# Editing an antibody Fv against ribosomal protein S15

The target was 30S ribosomal protein S15 from Ostreococcus: MAEFQKSASDTGSSGVQIALLTKRIEGLTAHLIKNKKDYATQRGLKKLLGQRSRLQNYLKKRDFNEYSKVMSGLGLRMK

The starting Fv, numbered sequentially along each chain, was: VH: QVQLQESGPGLVKPSETLSLTCTVSGFPIRTDLWHWVRQAPGKGLEWLGVIIAGGFRYYNTPFTSRLTISVDTSKNQFSLKLSSVTAADTAVYYCARADDSGFDHWGQGTLVTVSS VL: EIVLTQSPDFQSVTPKEKVTITCRASQSVNSLLHWYQQKPDQSPKLLIKHASQRVSGIPSRFSGSGSGTDFTLTINSLEAEDAATYYCQQSNFSPHTFGQGTKLEIK

A model of the two together, with the target as the first chain:
């Protein structure tokens, strides 16, 4: 039985979450262009950006090839 | 709007490879997450895996050794191959798009029967 | 993996009644819990995303609530056309998982 030691080093899970966070971030950014004084949403957006950055850093360190595939597929700049 | 349509053989023999294609129209495949979900007759929904056009893939644990999802951006299609099938793989197979969280677009589904 | 347990598995209901379906997650999924309706021989249809956000075009009688581990789908005044199977699904963890389903039938 493949056990979840894969999950403890599971860069695939990180890639999925980066993609989902990116779609949510795009939606909130579009909303804020039309609603510039929605400060609650601005705070939410900052939290999502932080979560994505941590996952991006994790994936980059653990599996640069997968990191590259995710960033390329989402149209995001690599650092 | 975005439309997804599954295609492929409806009958597959045991131990062979199940192969399906999802054709996407109304949206370029290279900018989103593309999923496969299946449903055995009379049963619930089972998530199989996802691909992003850059080649990133993630498969549900029971399928990691048998499942391959691939994408052809020039045809705006993504595909599923499931090797070494048994009767337990008989199901309706759906392709789907996840927008910001949930699956907001689904194909119509295609029944694949695994039988001698 | 995250197990989603729905209750009830099956319910026979009278039109105009209020129906409540619950979904319990084995770990917190925050608000990344979604609800689908599936009629016979049809693809699932997304009703509610992010626990409580009704998708455009979904009737206002459908609502969702909850966060963490306990979630509820409510149909405030059941219509005959709402006879279907309902699924919850979480996207906070990979693999994504679905509840086992709740079948609603009309008395």

Every structure and every verdict on binding here came from computation, and none was measured.

Mutant 1. VH Leu33→Asn/VH Arg57→His/VL Phe93→Leu replaced a leucine lying against target Ala19, Leu20 and Lys23, an arginine near the like-charged target Lys69, and a ring grazing target Gln17. The combination was expected to reduce affinity, and no reliable pose emerged. A polar amide may have suited the leucine's largely nonpolar patch poorly, though the edits were not separated.

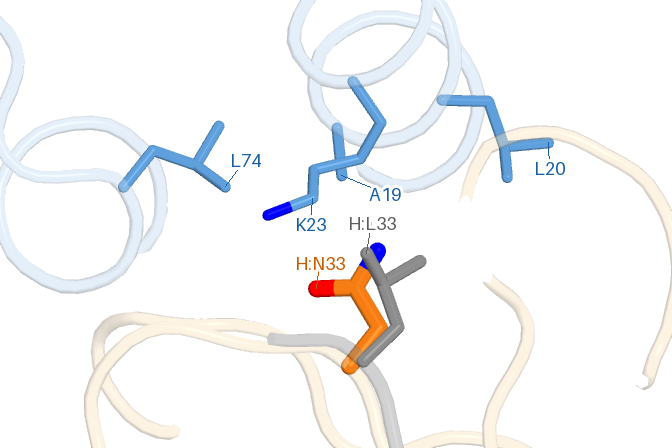
VH Leu33→Asn is overlaid on the earlier pose beside target Ala19, Leu20 and Lys23, with the old side chain gray, the new one orange and the target blue. Only one of the repeated predictions is pictured each time, with dashes for its possible hydrogen bonds; some don't hold up in repeat predictions, and the text doesn't count them.

Mutant 2. VH Pro28→Ser/VH Arg57→Ser/VL Phe93→Asn changed the same arginine and phenylalanine, plus a proline with no stable target contact. The modelled interaction got much weaker, and the Fv could not be placed with confidence. The sparse original contacts did not explain so large a loss.

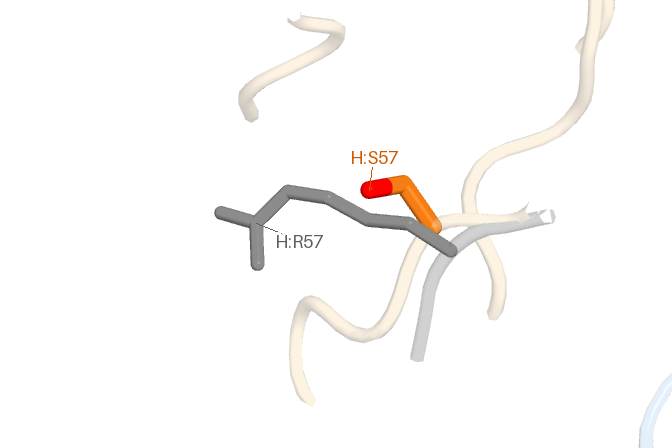
VH Arg57→Ser is overlaid on the earlier pose, with no target residue near enough to draw.

Mutant 3. VH Gly54→Thr added a side chain where CDR-H2 skimmed target Lys69 and Gly73. By the model, this mutant was less likely to bind. Its pose was uncertain, but a β-branched residue may have crowded the target or strained the loop.

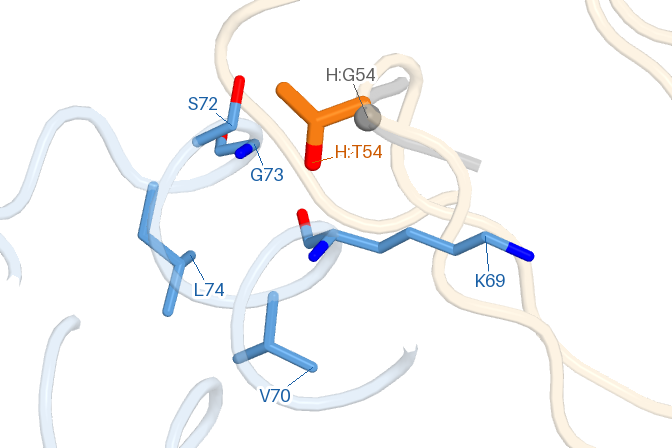
VH Gly54→Thr is overlaid on the earlier pose near target Lys69 and Gly73.

Mutant 4. VL Ser91→Thr altered a residue whose backbone hydrogen-bonded to target Gln17. Predicted affinity was about the same, and the edit was not kept. The threonine only brushed target Gln17 and Leu20, so its extra methyl apparently offered no net gain.

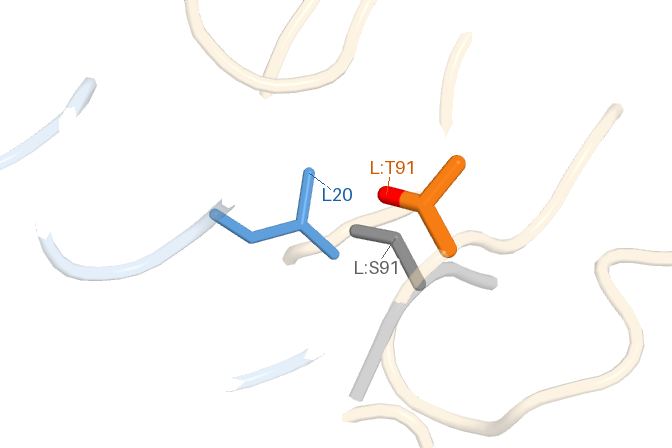
VL Ser91→Thr is shown with target Leu20.

Mutant 5. VH Gly54→Ser/VH Gly55→Asn replaced two glycines in light contact with target Lys69, the first also with Gly73. The mutant was expected to be a weaker binder and had no dependable pose. Glycine allows backbone angles that other residues disfavor, so losing both may have distorted the turn.

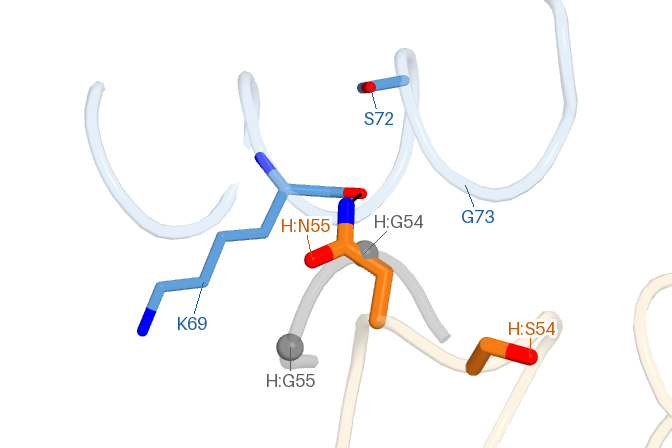
VH Gly54→Ser/VH Gly55→Asn is shown near target Lys69, Ser72 and Gly73.

Mutant 6. VH Tyr58→Gln/VL His50→Gln removed one ring resting on target Gly12, Ser13 and Val16 and another against target Arg24. The pair was expected to reduce affinity sharply, and the pose was unresolved. Flexible amides probably substituted poorly for one or both flat packing surfaces.

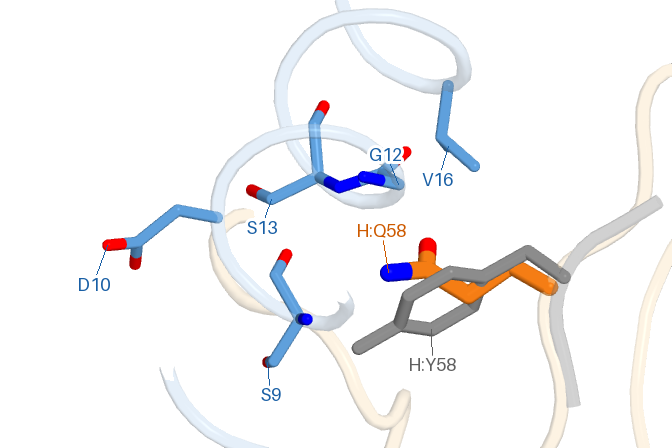
VH Tyr58→Gln appears beside target Gly12, Ser13 and Val16.

Mutant 7. VH Gly54→Ser/VH Ser101→Tyr changed the glycine near target Lys69 and Gly73 and a serine with no lasting contact. The modelled interaction was essentially unchanged, so the starting design remained the current lead. VH Ser54 hydrogen-bonded to the backbone of target Lys69 and packed against Lys69 and Ser72, while VH Tyr101 reached target Arg24. However, VH Leu33 lost target Leu20, perhaps offsetting those gains.

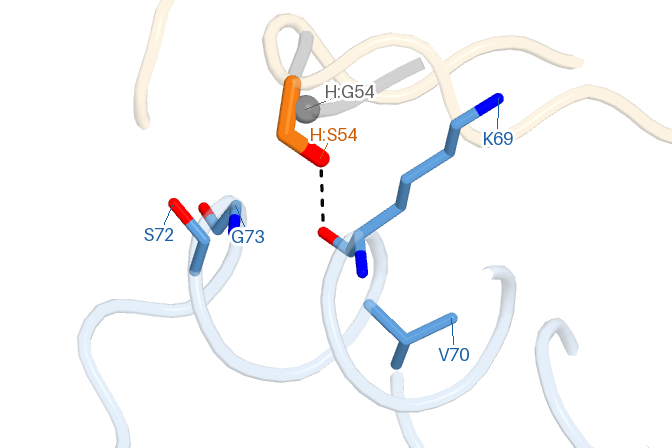
VH Gly54→Ser is drawn with target Lys69, Ser72 and Gly73.

Mutant 8. VH Gly54→Tyr/VH Tyr58→Phe put a large ring at that same glycine and took the hydroxyl off the tyrosine covering target Gly12, Ser13 and Val16. The model made binding far less likely and gave no trustworthy pose. Crowding at VH 54 would fit mutant 3, although the missing hydroxyl could also have mattered.

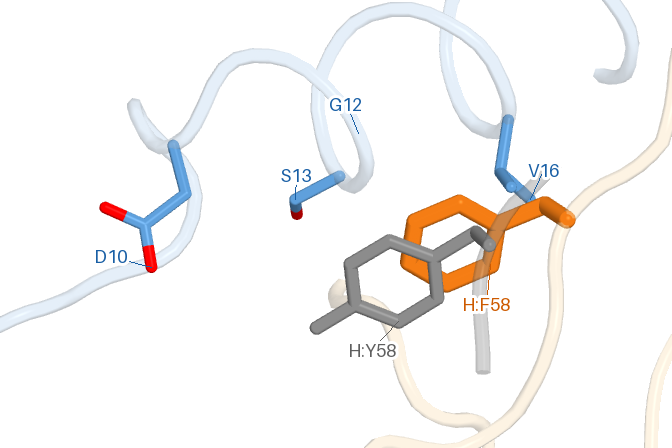
VH Tyr58→Phe is shown beside target Gly12, Ser13 and Val16.

Mutant 9. VH Asp100→Gly/VH Ser101→Tyr/VL Ser94→Thr changed an aspartate against target Lys23 and Arg24, the unengaged CDR-H3 serine, and a serine on target Ser13. These edits were expected to enhance affinity, and the mutant became the current lead. VH Gly100 made only glancing contacts, VH Tyr101 lay against target Arg24, and VL Thr94 touched target Val16 as well as Ser13. A ring against arginine and a methyl against valine were both plausible gains, but neither was isolated.

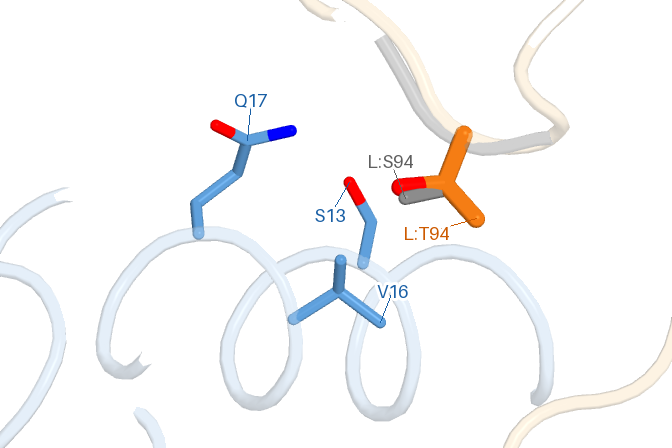
VL Ser94→Thr appears with target Ser13, Val16 and Gln17.

Mutant 10. VH Gly55→Trp/VH Phe56→His/VH Tyr58→Glu reworked CDR-H2. The glycine had grazed target Lys69, the phenylalanine had spanned target Gly12, Gly15, Val16, Lys69 and Val70, and the tyrosine had covered target Ser9, Gly12 and Val16. A much weaker binder was predicted. In a shifted pose, VH Trp55 met target Lys69, Val70 and Gly73, VH His56 hydrogen-bonded to target Glu66, and VH Glu58 retained target Gly12 and Val16. These contacts probably could not replace the phenylalanine's nonpolar bridge between two helices.

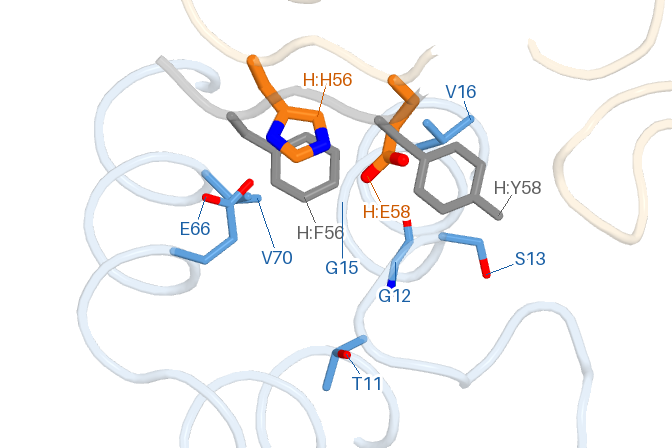
VH Phe56→His/VH Tyr58→Glu is shown with target Gly12, Gly15, Val16 and Glu66.

Mutant 11. VH Ile52→Leu moved the branch point of a side chain touching target Gly73 and Leu74. The modelled interaction got stronger, and the edit joined the current lead. Leucine kept both contacts and added target Val70, suggesting a better fit to this nonpolar patch. That apparently outweighed VH Leu33 losing target Lys23 and the positive VH Arg97 coming near the same lysine.

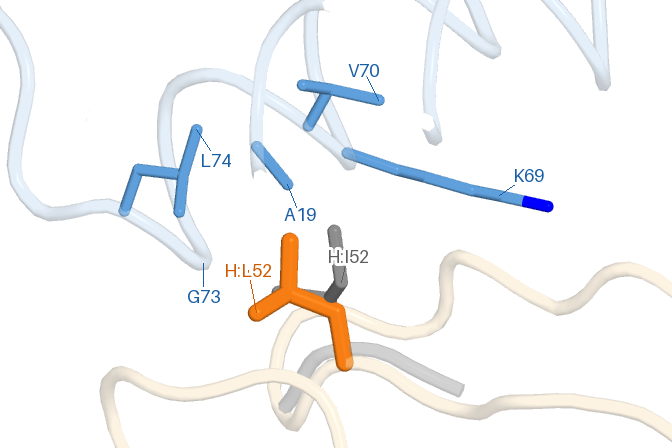
VH Ile52→Leu is drawn beside target Val70, Gly73 and Leu74.

Mutant 12. VH Thr31→Gly/VL His96→Phe changed two marginal contacts, the threonine's with target Gly73 and Leu74 and the histidine's with target Val16 and Leu20. This mutant was expected to be a stronger binder, and both edits were carried forward. The VH Gly31 backbone hydrogen-bonded to target Lys23 and to the backbone of target Gly73. VL Phe96 settled onto target Val16 and Leu20, and VH Phe56 gained target Glu66. A closer backbone approach, better hydrophobic burial or both could have been responsible.

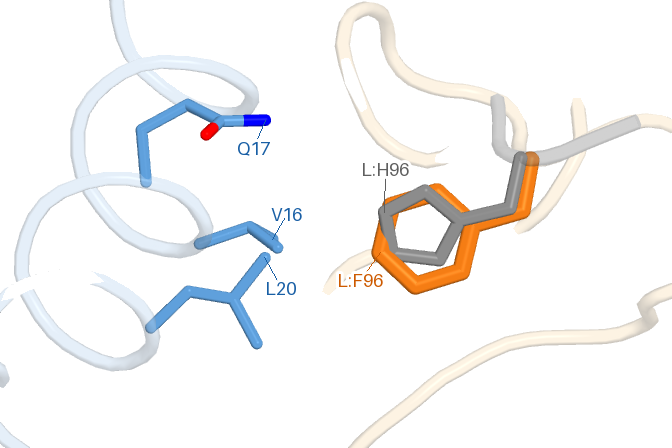
VL His96→Phe is shown with target Val16, Gln17 and Leu20.

Mutant 13. VH Leu52→Phe/VH Gly100→Asp/VL Leu32→Trp enlarged the leucine on target Val70, Gly73 and Leu74, a glycine whose backbone now bonded to target Arg24, and a leucine against that arginine. By the model, binding became much less likely. VH Phe52 missed target Val70 and VH Asp100 lacked the backbone bond, while VL Trp32 stayed on target Arg24. VH Gly31 also lost its bond to target Gly73, so the added bulk may have disturbed the loops' close seating.

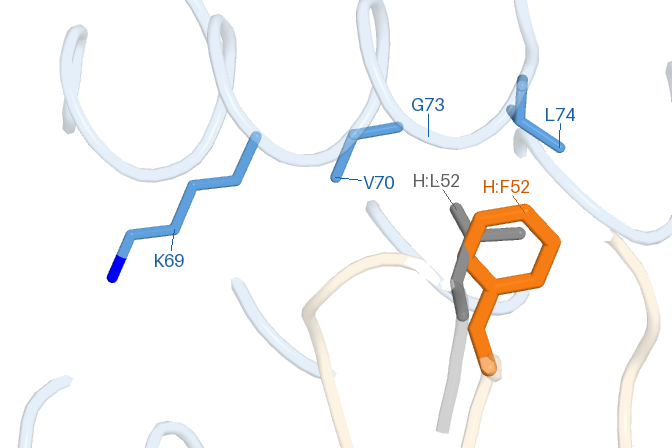
VH Leu52→Phe appears near target Val70, Gly73 and Leu74.

Mutant 14. VH Leu33→Val/VH Phe56→Asn shortened the leucine on target Val16, Ala19 and Leu20 and removed the ring bridging the target's helices. Affinity was expected to fall steeply. Neither new residue held a stable contact, the pose moved, and VH Leu52 lost target Val70 and Gly73. One or both original side chains probably anchored their neighbors too.

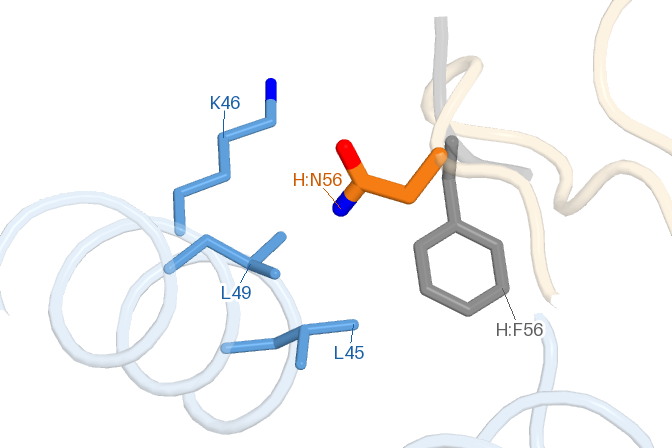
VH Phe56→Asn is shown, with the binders overlaid, alongside target Leu45, Lys46 and Leu49.

Mutant 15. VH Leu33→His/VL Leu32→Gly put a polar ring in place of the leucine on target Val16, Ala19 and Leu20 and deleted a side chain against target Arg24. The modelled interaction got far weaker. The Fv adopted a different pose, with VH His33 hydrogen-bonding to the backbone of target Leu32 and touching target Ile33, while VL Gly32 had no steady partner. The relocation more likely reflected a lost fit than a useful second site.

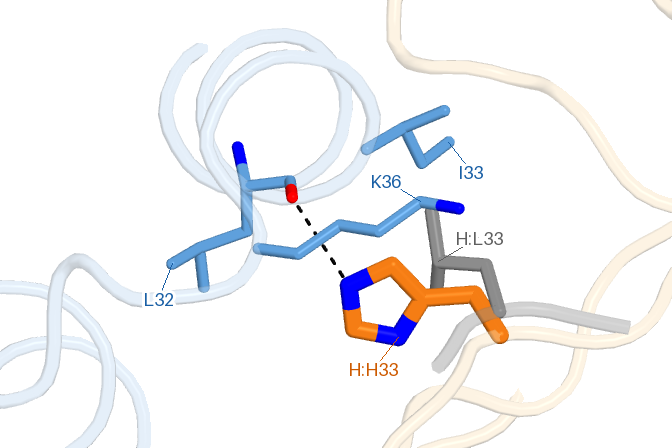
VH Leu33→His is shown, with the binders overlaid, beside target Leu32, Ile33 and Lys36.

Mutant 16. VH Gly31→Thr/VH Phe56→Tyr reverted the glycine bonded to target Lys23 and Gly73 and added a hydroxyl to the ring on target Gly12, Gly15, Val16, Glu66 and Val70. The result was expected to be a weaker binder. VH Thr31 lost both bonds, and VH Tyr56 hydrogen-bonded to the backbone of target Gly12 and Val16 but packed less broadly. The new bonds seemingly did not repay those losses.

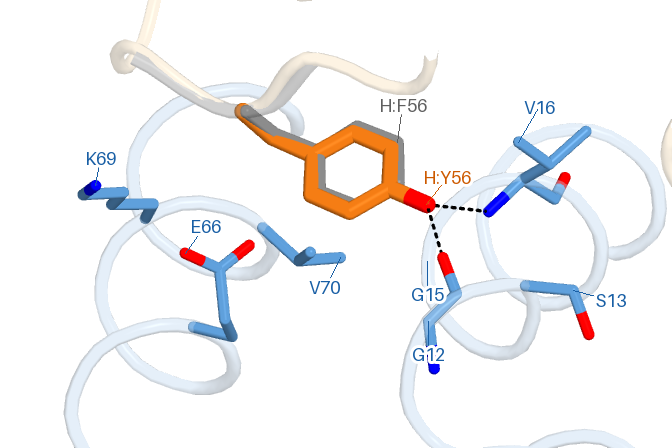
VH Phe56→Tyr is drawn with target Gly12, Gly15, Val16 and Val70.

Mutant 17. VH Asp32→Glu/VH Leu52→Ser/VL Leu32→Trp changed an aspartate against target Lys23, the leucine on target Val70, Gly73 and Leu74, and the leucine on target Arg24. Together they were expected to reduce affinity greatly. VH Glu32 formed a salt bridge with target Lys23, VH Ser52 bonded to the backbone of target Gly73, and VL Trp32 kept target Arg24. Yet the pose shifted, and VH Gly31 and VH Phe56 lost contacts. Polar gains apparently could not make up for the lost packing.

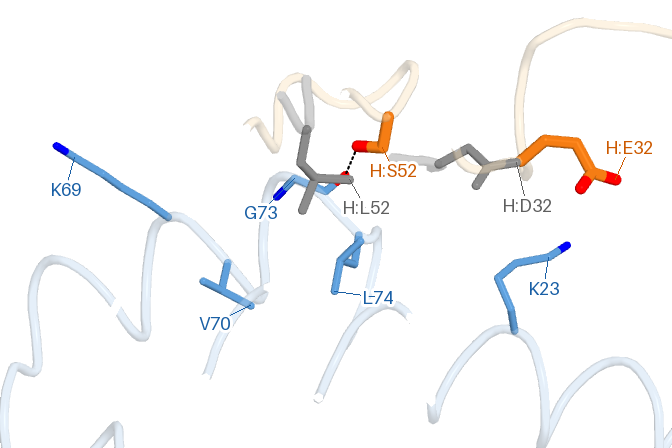
VH Asp32→Glu/VH Leu52→Ser appears with target Lys23, Val70, Gly73 and Leu74.

Mutant 18. VH Tyr58→Ser/VL Ser91→Val replaced the ring over target Gly12 and Val16 and the serine whose backbone bonded to target Gln17. This mutant was less likely to bind, by the model. VL Val91 kept that bond, but VH Ser58 scarcely reached the target, and contacts around target Arg24 rearranged. Loss of the ring was the likelier cause, though it was not tested alone.

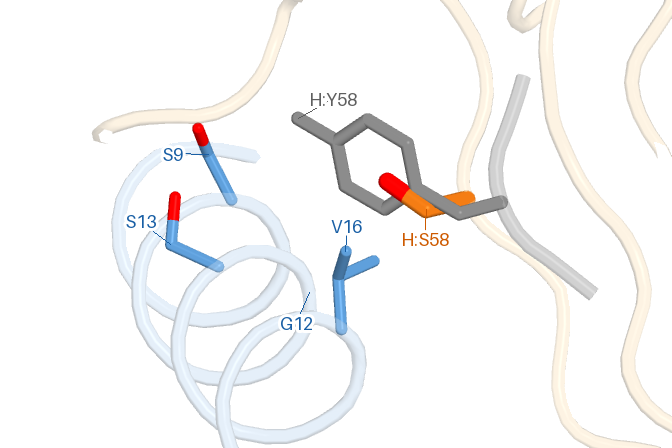
VH Tyr58→Ser is shown near target Gly12, Ser13 and Val16.

The best design overall was mutant 12, predicted to be a far stronger binder than the start, with a confidently modelled interface. It carried VH Thr31→Gly/VH Ile52→Leu/VH Asp100→Gly/VH Ser101→Tyr/VL Ser94→Thr/VL His96→Phe: VH: QVQLQESGPGLVKPSETLSLTCTVSGFPIRGDLWHWVRQAPGKGLEWLGVILAGGFRYYNTPFTSRLTISVDTSKNQFSLKLSSVTAADTAVYYCARADGYGFDHWGQGTLVTVSS VL: EIVLTQSPDFQSVTPKEKVTITCRASQSVNSLLHWYQQKPDQSPKLLIKHASQRVSGIPSRFSGSGSGTDFTLTINSLEAEDAATYYCQQSNFTPFTFGQGTKLEIK

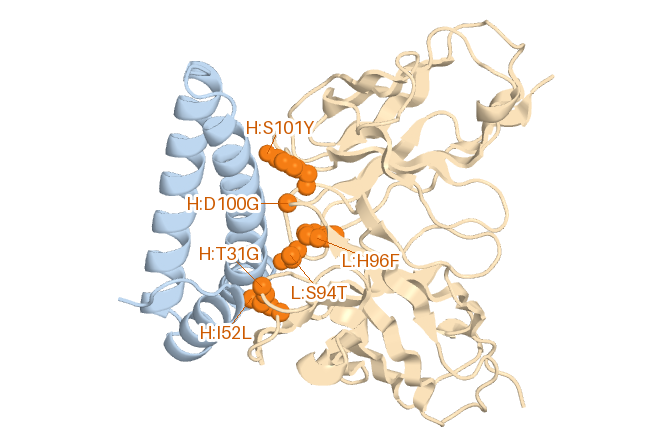
The whole final complex shows the target in pale blue and the binder in pale orange, with side chains that differ from the start as orange spheres.

Against this target, the predictions favored well-fitted nonpolar side chains across two helices. These were leucine at VH 33 and phenylalanine at VL 96 over target Val16 and Leu20, leucine at VH 52 on target Val70, Gly73 and Leu74, phenylalanine at VH 56 spanning both helices, and tyrosine at VH 58 over target Gly12 and Val16. Around that core they favored glycines at VH 31 and VH 100, whose backbones bonded to target Lys23, Gly73 and Arg24. VH Tyr101 and VL Leu32 flanked that arginine, VL Thr94 met target Ser13 and Val16, and the backbones of VL Ser91 and VL Asn92 held target Gln17.

Only VH Ile52→Leu produced a predicted gain on its own, so most of these preferences rested on combined edits. The predictions disfavored mutants that made the core residues smaller or more polar, even when new hydrogen bonds or a salt bridge appeared, and those that put a ring at VH 52 or a branched or bulky residue at VH 54.